# Notebook: a minibinder against a cupin domain

The target is a cupin domain-containing protein from Alphaproteobacteria, a family known for its compact β-barrel fold. The binder is a 94-residue minibinder. Every structure and outcome here is computed: the rankings reflect how good the interface is predicted to be, and no experiment stands behind them.

Target sequence: MTMSDTTNLVKPSERNYGLEHVAIGVDVRVSAQTFEGDQCVPWHRHTEITDTFFCLEGIGRIQIKGRSEDALVAVGERFDVTPGLEHRVSSADGKRCRMILVQGVGKADFIRGSQS

Starting design: MLKSRSEIEKMSDKELEKEVKKLAKEAIKKKNKKKKKLIKKFEKEILSKKLLPKNKYDKVLIVVLVVLLIVFPGSENDVKAIIKFIKKQFLKVS

The predicted pose of the binder on its target:
């Protein structure tokens, strides 16, 4: 079992981006996500957890529903998505980017939005 | 063995620095020559500067990031990026 399951992430059969789970402790969820081309985490929200993104390589893009400007996350930068905000994660320019996602405490869910 | 989120959140700043130094030393033991050099430099910077977490969650993030130096099978560039992030976000420049 890959622990790929999770109510807080896209189902394994639906992922088109690279995902590596990193086991840190009992109540912190950490993954490394790699995007290139059109790969993305599709539009979704979490009811209680905060997503914290840290860029390791390239430039990540985080779109938030209702905002006209995307968050671009370069190496050394951080971006937090608070609970309830529908967001989409991808590469800023289609070139390879690699981010660490740390997900905080709270109900682990993944609520897909109507957009892809 | 990793401490729980609750244990980390309760650490004083001095306890956090001690924990980070301990984890950095463990990472040095486990990494190849090039990665060791990067982590040793980071360890020295912790000794001379202060970690300034803004809140309890930042303490957790610092520990998570340092643990990644031990467990994450990343490239040298990944190690550099993690260290750069910790320094930029949590170390006092001066």
């Amino acid at each position: 079992m890959t622990m790929s399951d999770t109510t807080n992430l896209v189902k394994p059969s639906e992922r088109n981006y690279g995902l590596e789970h990193v086991a840190i402790g009992v109540d912190v969820r950490v993954s490394a996500q790699t995007f290139e081309g059109d790969q993305c985490v599709p539009w979704h929200r979490h009811t209680e957890i905060t997503d914290t993104f840290f860029c390791l390589e390239g430039i990540g893009r985080i779109q938030i529903k209702g905002r006209s400007e995307d968050a671009l996350v370069a190496v050394g930068e951080r971006f937090d998505v608070t609970p309830g905000l529908e967001h989409r994660v991808s590469s800023a320019d289609g070139k390879r980017c690699r981010m660490i996602l740390v997900q905080g405490v709270g109900k682990a869910d993944f609520i897909r939005g109507s957009q892809s | 063995m990793l401490k729980s989120r609750s244990e980390i959140e309760k650490m004083s700043d001095k306890e956090l620095e001690k924990e980070v130094k301990k984890l950095a030393k463990e990472a040095i033991k486990k990494k190849n020559k090039k990665k060791k050099k990067l982590i040793k430099k980071f360890e020295k910077e912790i000794l001379s500067k202060k970690l300034l977490p803004k809140n309890k969650y930042d303490k957790v993030l610092i520990v998570v990031l340092v643990v990644l130096l031990i467990v994450f099978p990343g490239s040298e560039n990944d190690v550099k990026a993690i260290i750069k992030f910790i320094k930029k976000q949590f170390l006092k420049v001066s």

The starting design was modelled with two helices against the target's strands. On helix 4, the binder's Y57 hydrogen-bonded to the target's T52, and D58 formed a salt bridge with R78. L61 lay against T52, F54 and V102, L65 against F54, V67 against I24, and L68 against V22 and I100. In the loop that follows, F72 met the target's V22, A32 and I100. On helix 5, D78 paired with R98, A81 rested on L56, and F85 covered F54, G76, E77 and R78. Near the binder's N-terminus, L2 touched the target's I24, and R5 lay against D27 and V105.

Each step below was compared with the incumbent, the best design at that point.

## Step 1: L91M

The edit was in the loop at the binder's C-terminal end, where L91 had no steady contact with the target. Methionine is also hydrophobic, but longer and more flexible than leucine.

L91M was computed to be neutral, ranking about level with the incumbent, which stayed in place. M91 found no steady target contact either. A swap between two hydrophobic residues away from the interface probably has little to act on.

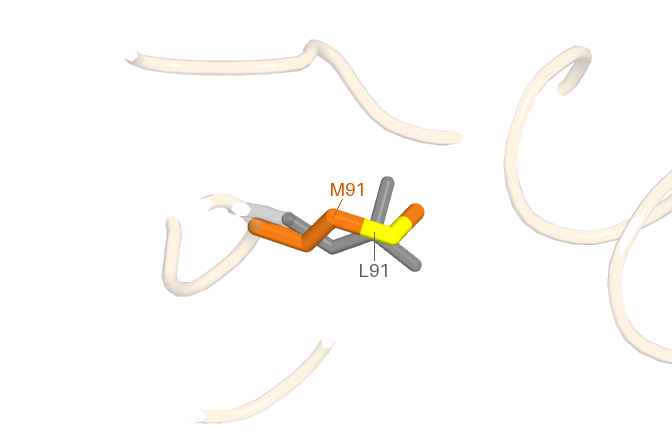
Close-up of L91M, with the old side chain in gray and the new one in orange; no target residue (blue) is close enough to be drawn. The close-ups each come from a single predicted structure, whose polar contacts are dashed; only those that persist from model to model count as bonds in the text.

## Step 2: L61M

L61 sits on helix 4, where it packed against the target's T52, F54 and V102. The edit replaced its branched side chain with methionine's longer, unbranched one.

L61M ranked far lower than the incumbent and was set aside. The model did not settle on a trustworthy placement, so there are no new contacts to interpret. Methionine is hydrophobic too, so lost greasiness is not an obvious cause, and the contacts leave the size of the drop unexplained.

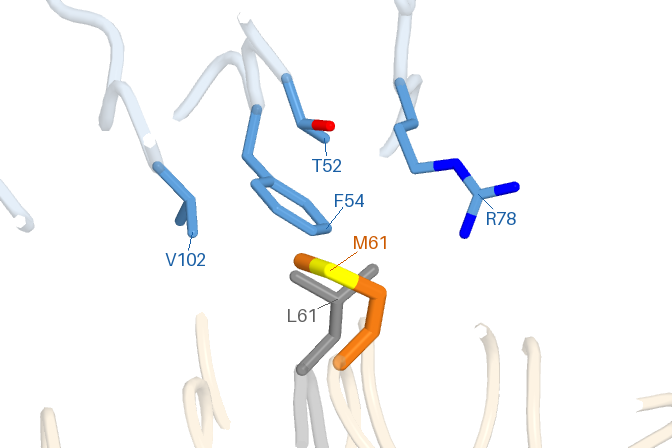
Close-up of L61M, with the target's T52, F54, R78 and V102.

## Step 3: F90L

F90, near the end of helix 5, made only a slight contact with the target's R78. The edit kept the position hydrophobic but removed the aromatic ring.

It was predicted to destabilize the complex, and the incumbent stayed. No reliable pose emerged for L90. The smaller side chain may cover less surface, but so slight a starting contact does not really account for the result.

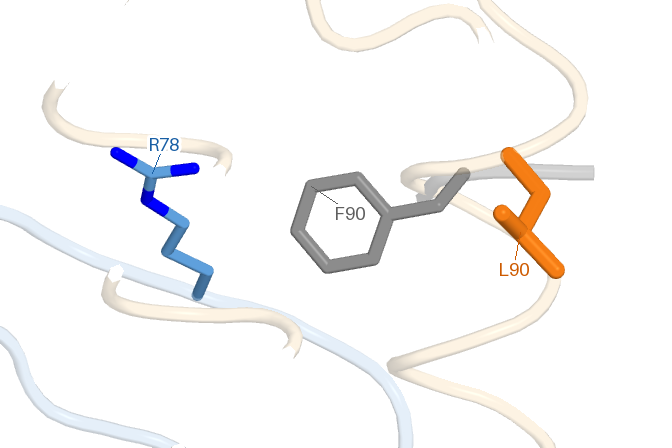
Close-up of F90L, with the target's R78.

## Step 4: F85N

On helix 5, F85 packed against the target's F54, G76, E77 and R78. The edit put a small, polar asparagine in place of the large aromatic ring.

F85N was far inferior by the score and was not carried forward. The modelled interface was too uncertain to assign N85 any contacts. The likely reason is that asparagine offers little hydrophobic surface to a neighbor such as the target's F54.

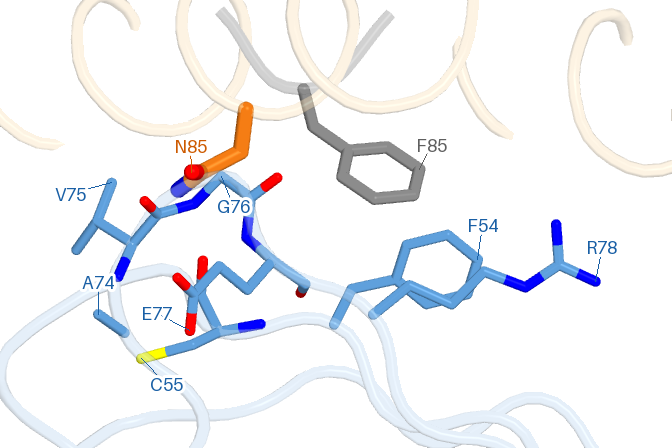
Close-up of F85N, laid onto the earlier design's pose, with the target's F54, C55, A74, V75, G76, E77 and R78.

## Step 5: F90E

This step returned to F90 and its slight contact with the target's R78. Glutamate removed the ring and brought a negative charge close to a positively charged target residue.

The edit was computed to be highly unfavorable, so the incumbent was kept. Any attraction to R78 did not rescue it, and again no dependable pose was found. Trading a hydrophobic ring for a charge probably cost more than the nearby arginine could repay.

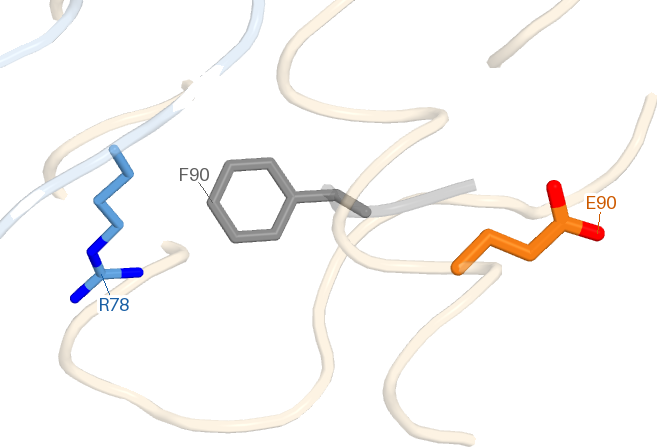
Close-up of F90E, laid onto the earlier design's pose, with the target's R78.

## Step 6: K84Y

K84 lies on helix 5, where it only grazed the target's V75. The edit exchanged a flexible, positively charged chain for an aromatic one with a hydroxyl group.

K84Y ranked higher and became the new incumbent. Y84 packed against the target's V75 and G76, while the binder's L61 lost its contact with F54. The gain plausibly came from placing a broad, largely hydrophobic side chain beside V75.

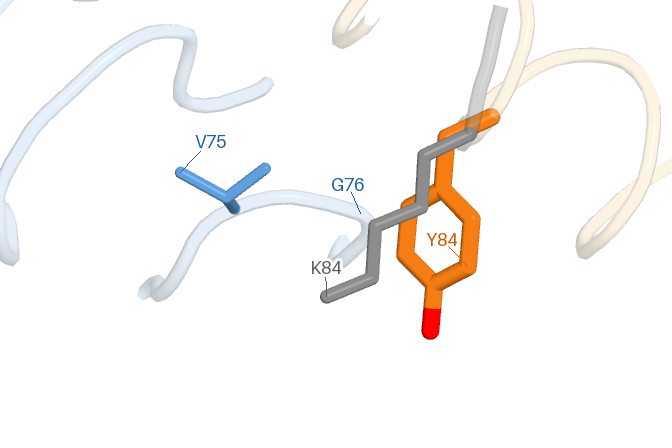
Close-up of K84Y, with the target's V75 and G76.

## Step 7: L65M

L65, on helix 4, packed against the target's F54. The edit to methionine kept the side chain hydrophobic and uncharged.

The score barely separated L65M from the incumbent, which remained the reference. M65 still packed against the target's F54. Either hydrophobic side chain seems able to serve this aromatic neighbor.

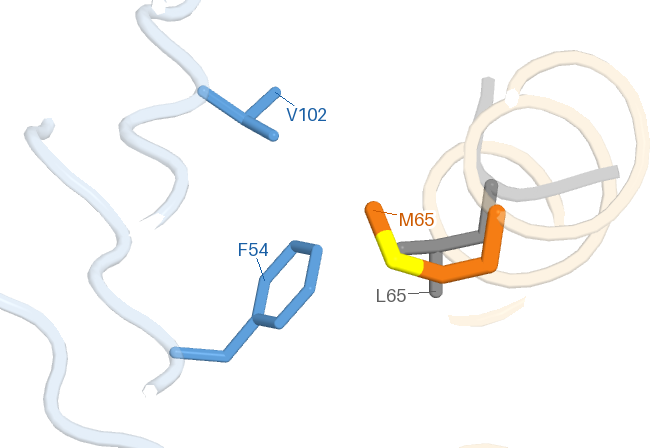
Close-up of L65M, with the target's F54 and V102.

## Step 8: F85Y

The incumbent's F85 still packed against the target's F54, G76, E77 and R78. Tyrosine kept the ring and added a hydroxyl group.

F85Y was inferior by the score, and the incumbent stood. Y85 kept G76, E77 and R78 but lost F54. Elsewhere, the binder's L2 gained V28 and V64 gained V30, while Q89 lost its side-chain hydrogen bond to the backbone of the target's G76. The added polar group may suit the surroundings of F54 poorly.

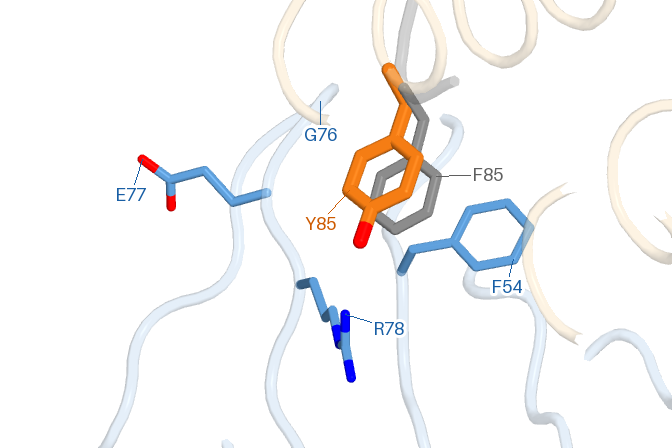
Close-up of F85Y, with the target's F54, G76, E77 and R78.

## Step 9: R5K and F85Y

Two edits were made together. On helix 1, R5 packed against the target's D27 and V105 and formed a salt bridge with D27; R5K kept the positive charge. On helix 5, F85Y again replaced the ring that met F54, G76, E77 and R78.

The pair was predicted to destabilize the complex severely, and it was dropped. Neither new residue had a dependable placement. F85Y alone had shown a milder drop, which hints that R5K added to the harm, but R5K was never tried by itself.

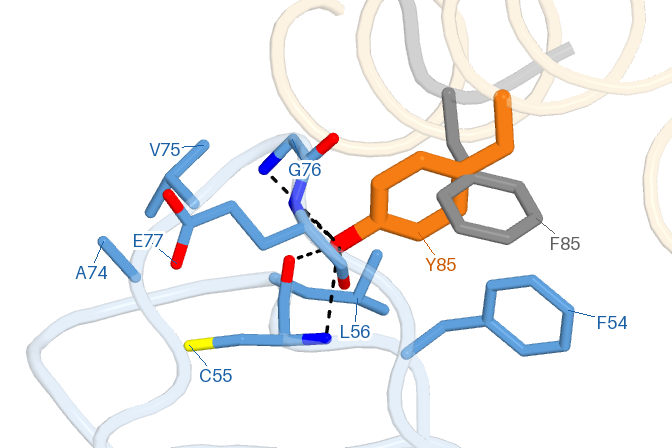
Close-up of F85Y from the paired step, with the target's F54, C55, L56, A74, V75, G76 and E77.

## Step 10: F85W

F85 was again the residue changed, with the same four target neighbors: F54, G76, E77 and R78. Tryptophan kept the aromatic character and added bulk.

F85W ranked far below the incumbent and went no further. Yet W85 held all four contacts and added a side-chain hydrogen bond to the backbone of the target's E77, and the binder's L61 gained F54. Against that, Y84 lost V75, and Q89 lost both its hydrogen bond to the G76 backbone and its packing on R78. The larger side chain may have crowded its neighbors.

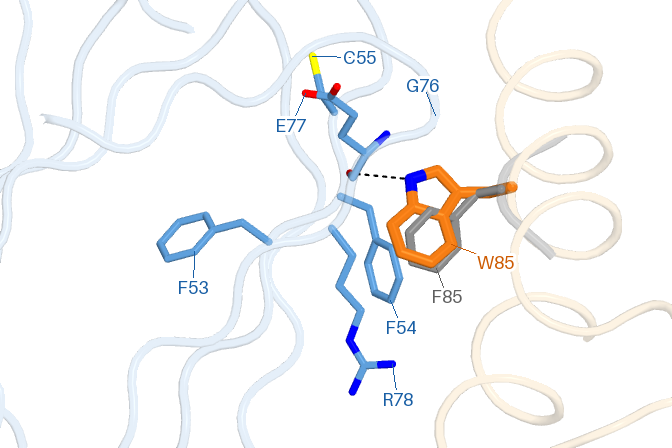
Close-up of F85W, with the target's F53, F54, C55, G76, E77 and R78.

## Step 11: L68Q

L68, on helix 4, packed against the target's V22 and I100. The edit kept a side chain of moderate length but made it polar.

It was computed to be strongly unfavorable, leaving the incumbent unchanged. Q68 still touched V22 and I100, and the binder's V64 gained V102. However, D78 lost its salt bridge with R98, Y84 lost V75, and F85 lost E77. A polar amide is probably a poor match for two hydrophobic target residues, even when it still reaches them.

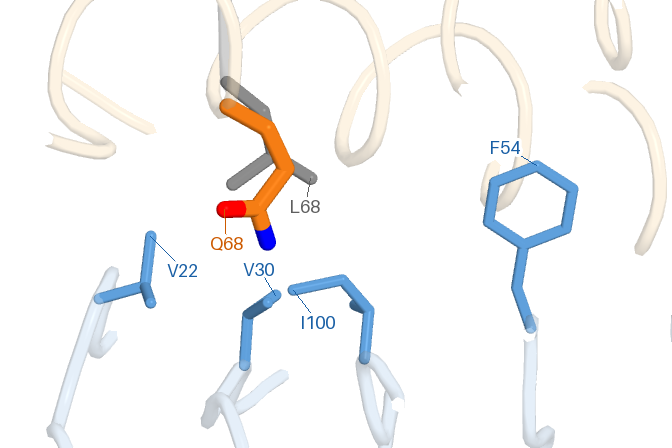
Close-up of L68Q, with the target's V22, V30, F54 and I100.

## Step 12: Y57V

Y57, on helix 4, both hydrogen-bonded to the target's T52 and packed against it. Valine is smaller, with neither a ring nor a hydroxyl group.

Y57V was far inferior by the score, and the incumbent was retained. The model gave no firm position for V57. Valine's side chain cannot hydrogen-bond to T52, which is a likely part of the loss.

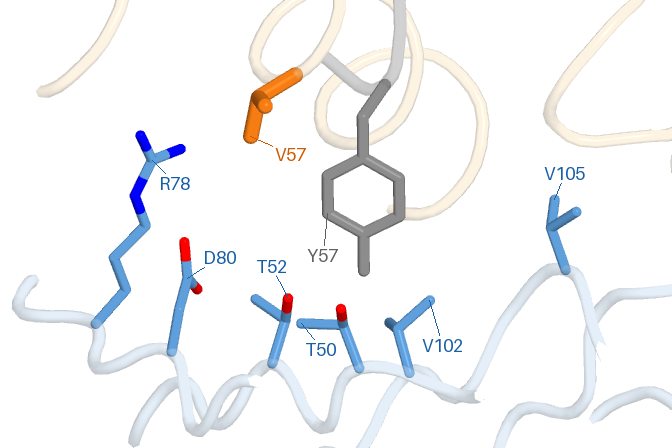
Close-up of Y57V, with the target's T50, T52, R78, D80, V102 and V105.

## Step 13: L61Y

In the incumbent, L61 packed against the target's T52 and V102. The edit introduced a larger aromatic side chain, able to hydrogen-bond.

L61Y was predicted to destabilize the complex by a wide margin and was rejected. Y61 did gain a hydrogen bond to T52 and packed against T52, F54 and R78, but it gave up V102. Meanwhile the binder's Y57 lost its own hydrogen bond to T52, and F72 lost L56. The bulkier residue perhaps took over T52 at its neighbor's expense.

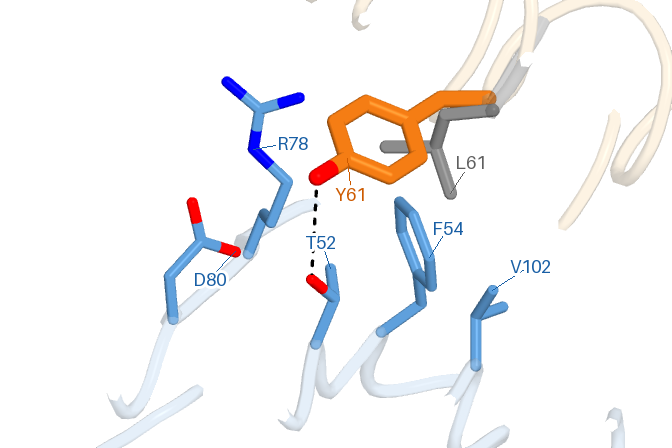
Close-up of L61Y, with the target's T52, F54, R78, D80 and V102.

## Step 14: L65K

L65 on helix 4 packed against the target's F54. This edit gave the position a long side chain ending in a positive charge.

L65K ranked far lower, and the incumbent remained. No settled pose was available for K65. Methionine had been tolerated here, so the charge is the likelier problem beside hydrophobic F54.

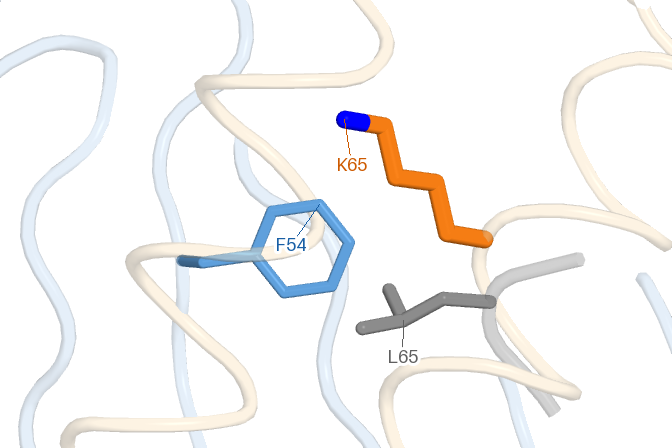
Close-up of L65K, laid onto the earlier design's pose, with the target's F54.

## Step 15: F85M

F85 packed, as before, against the target's F54, G76, E77 and R78. Methionine removed the ring but kept a hydrophobic, flexible side chain.

F85M was predicted to stabilize the complex by a large margin and became the new incumbent. M85 packed against F54, C55, L56 and G76, giving up E77 and R78. The binder's L61 gained F54, I82 gained L56, and K88 formed a salt bridge with E77. A slimmer hydrophobic chain probably fits better here than a ring.

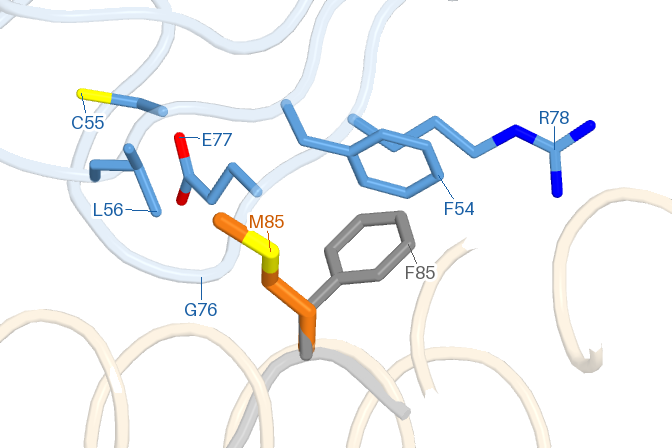
Close-up of F85M, with the target's F54, C55, L56, G76, E77 and R78.

## Step 16: Y84L and Q89N

Two helix 5 edits were combined. Y84, packed against the target's V75 and G76, became leucine. Q89, whose side chain hydrogen-bonded to the G76 backbone and packed against R78, became the shorter asparagine.

The pair ranked higher and replaced the incumbent. L84 and N89 kept all of those contacts. Among the neighbors, D78 gained L56, K88 gained packing on E77, and F90 gained F54, while M85 lost C55. Leucine's hydrophobic surface is a plausible match for V75, but the two edits were not separated, so neither can claim the gain.

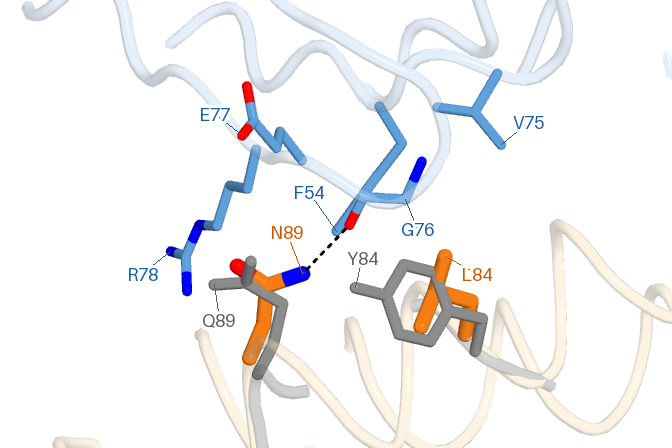
Close-up of Q89N and Y84L, with the target's F54, V75, G76, E77 and R78.

## The best design

The design from step 16 was the overall best. It differs from the start by K84L, F85M and Q89N, and it ranked far higher, with a confidently predicted interface.

Final design: MLKSRSEIEKMSDKELEKEVKKLAKEAIKKKNKKKKKLIKKFEKEILSKKLLPKNKYDKVLIVVLVVLLIVFPGSENDVKAIILMIKKNFLKVS

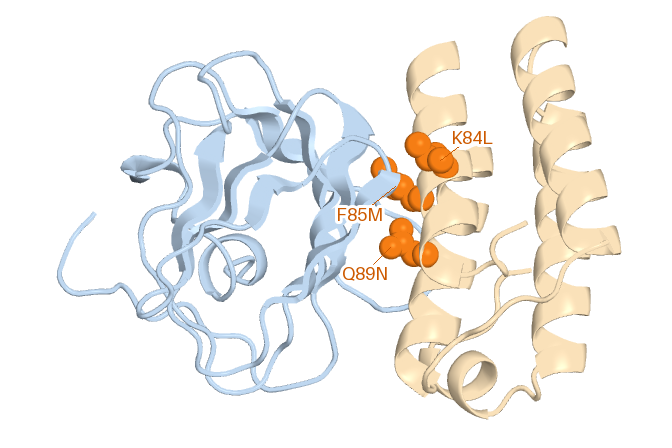
The whole final complex, with the target in pale blue, the binder in pale orange, and the side chains that differ from the start as orange spheres.

## What this target wants from a binder

The predictions favor a hydrophobic core facing the target's F54, L56, V102 and I100. At binder position 61, leucine outranked both methionine and tyrosine, so shape seems to matter there as well as greasiness. Position 65 accepted leucine or methionine against F54 but not lysine. Position 68 favored leucine over glutamine.

Position 85 was the most revealing. Methionine did best, phenylalanine came next, tyrosine was worse, and tryptophan and asparagine were far worse. The pattern suggests a slim hydrophobic side chain, without added bulk or polarity. At position 84, beside V75, tyrosine improved on lysine; leucine then did well, though only alongside Q89N. Position 90 favored phenylalanine over leucine, and glutamate did worst.

Polar groups appear useful where they have a definite partner. Y57 is worth keeping for its hydrogen bond to the target's T52. Asparagine at 89 can reach the G76 backbone, though its separate effect is unknown. In the final model, the binder's D58 pairs with R78, D78 with R98, and K88 with E77. These charged residues were never edited, and D78 also sits near the like-charged E57, a possible cost. Arginine at position 5 looks worth keeping near D27, with the caution that its replacement was tested only as part of a pair.

What to avoid, on these predictions, is polarity or charge facing the hydrophobic strands, and extra bulk where neighboring side chains already fit. Keeping a contact was no guarantee either: L68Q and F85W both kept theirs and still ranked far lower.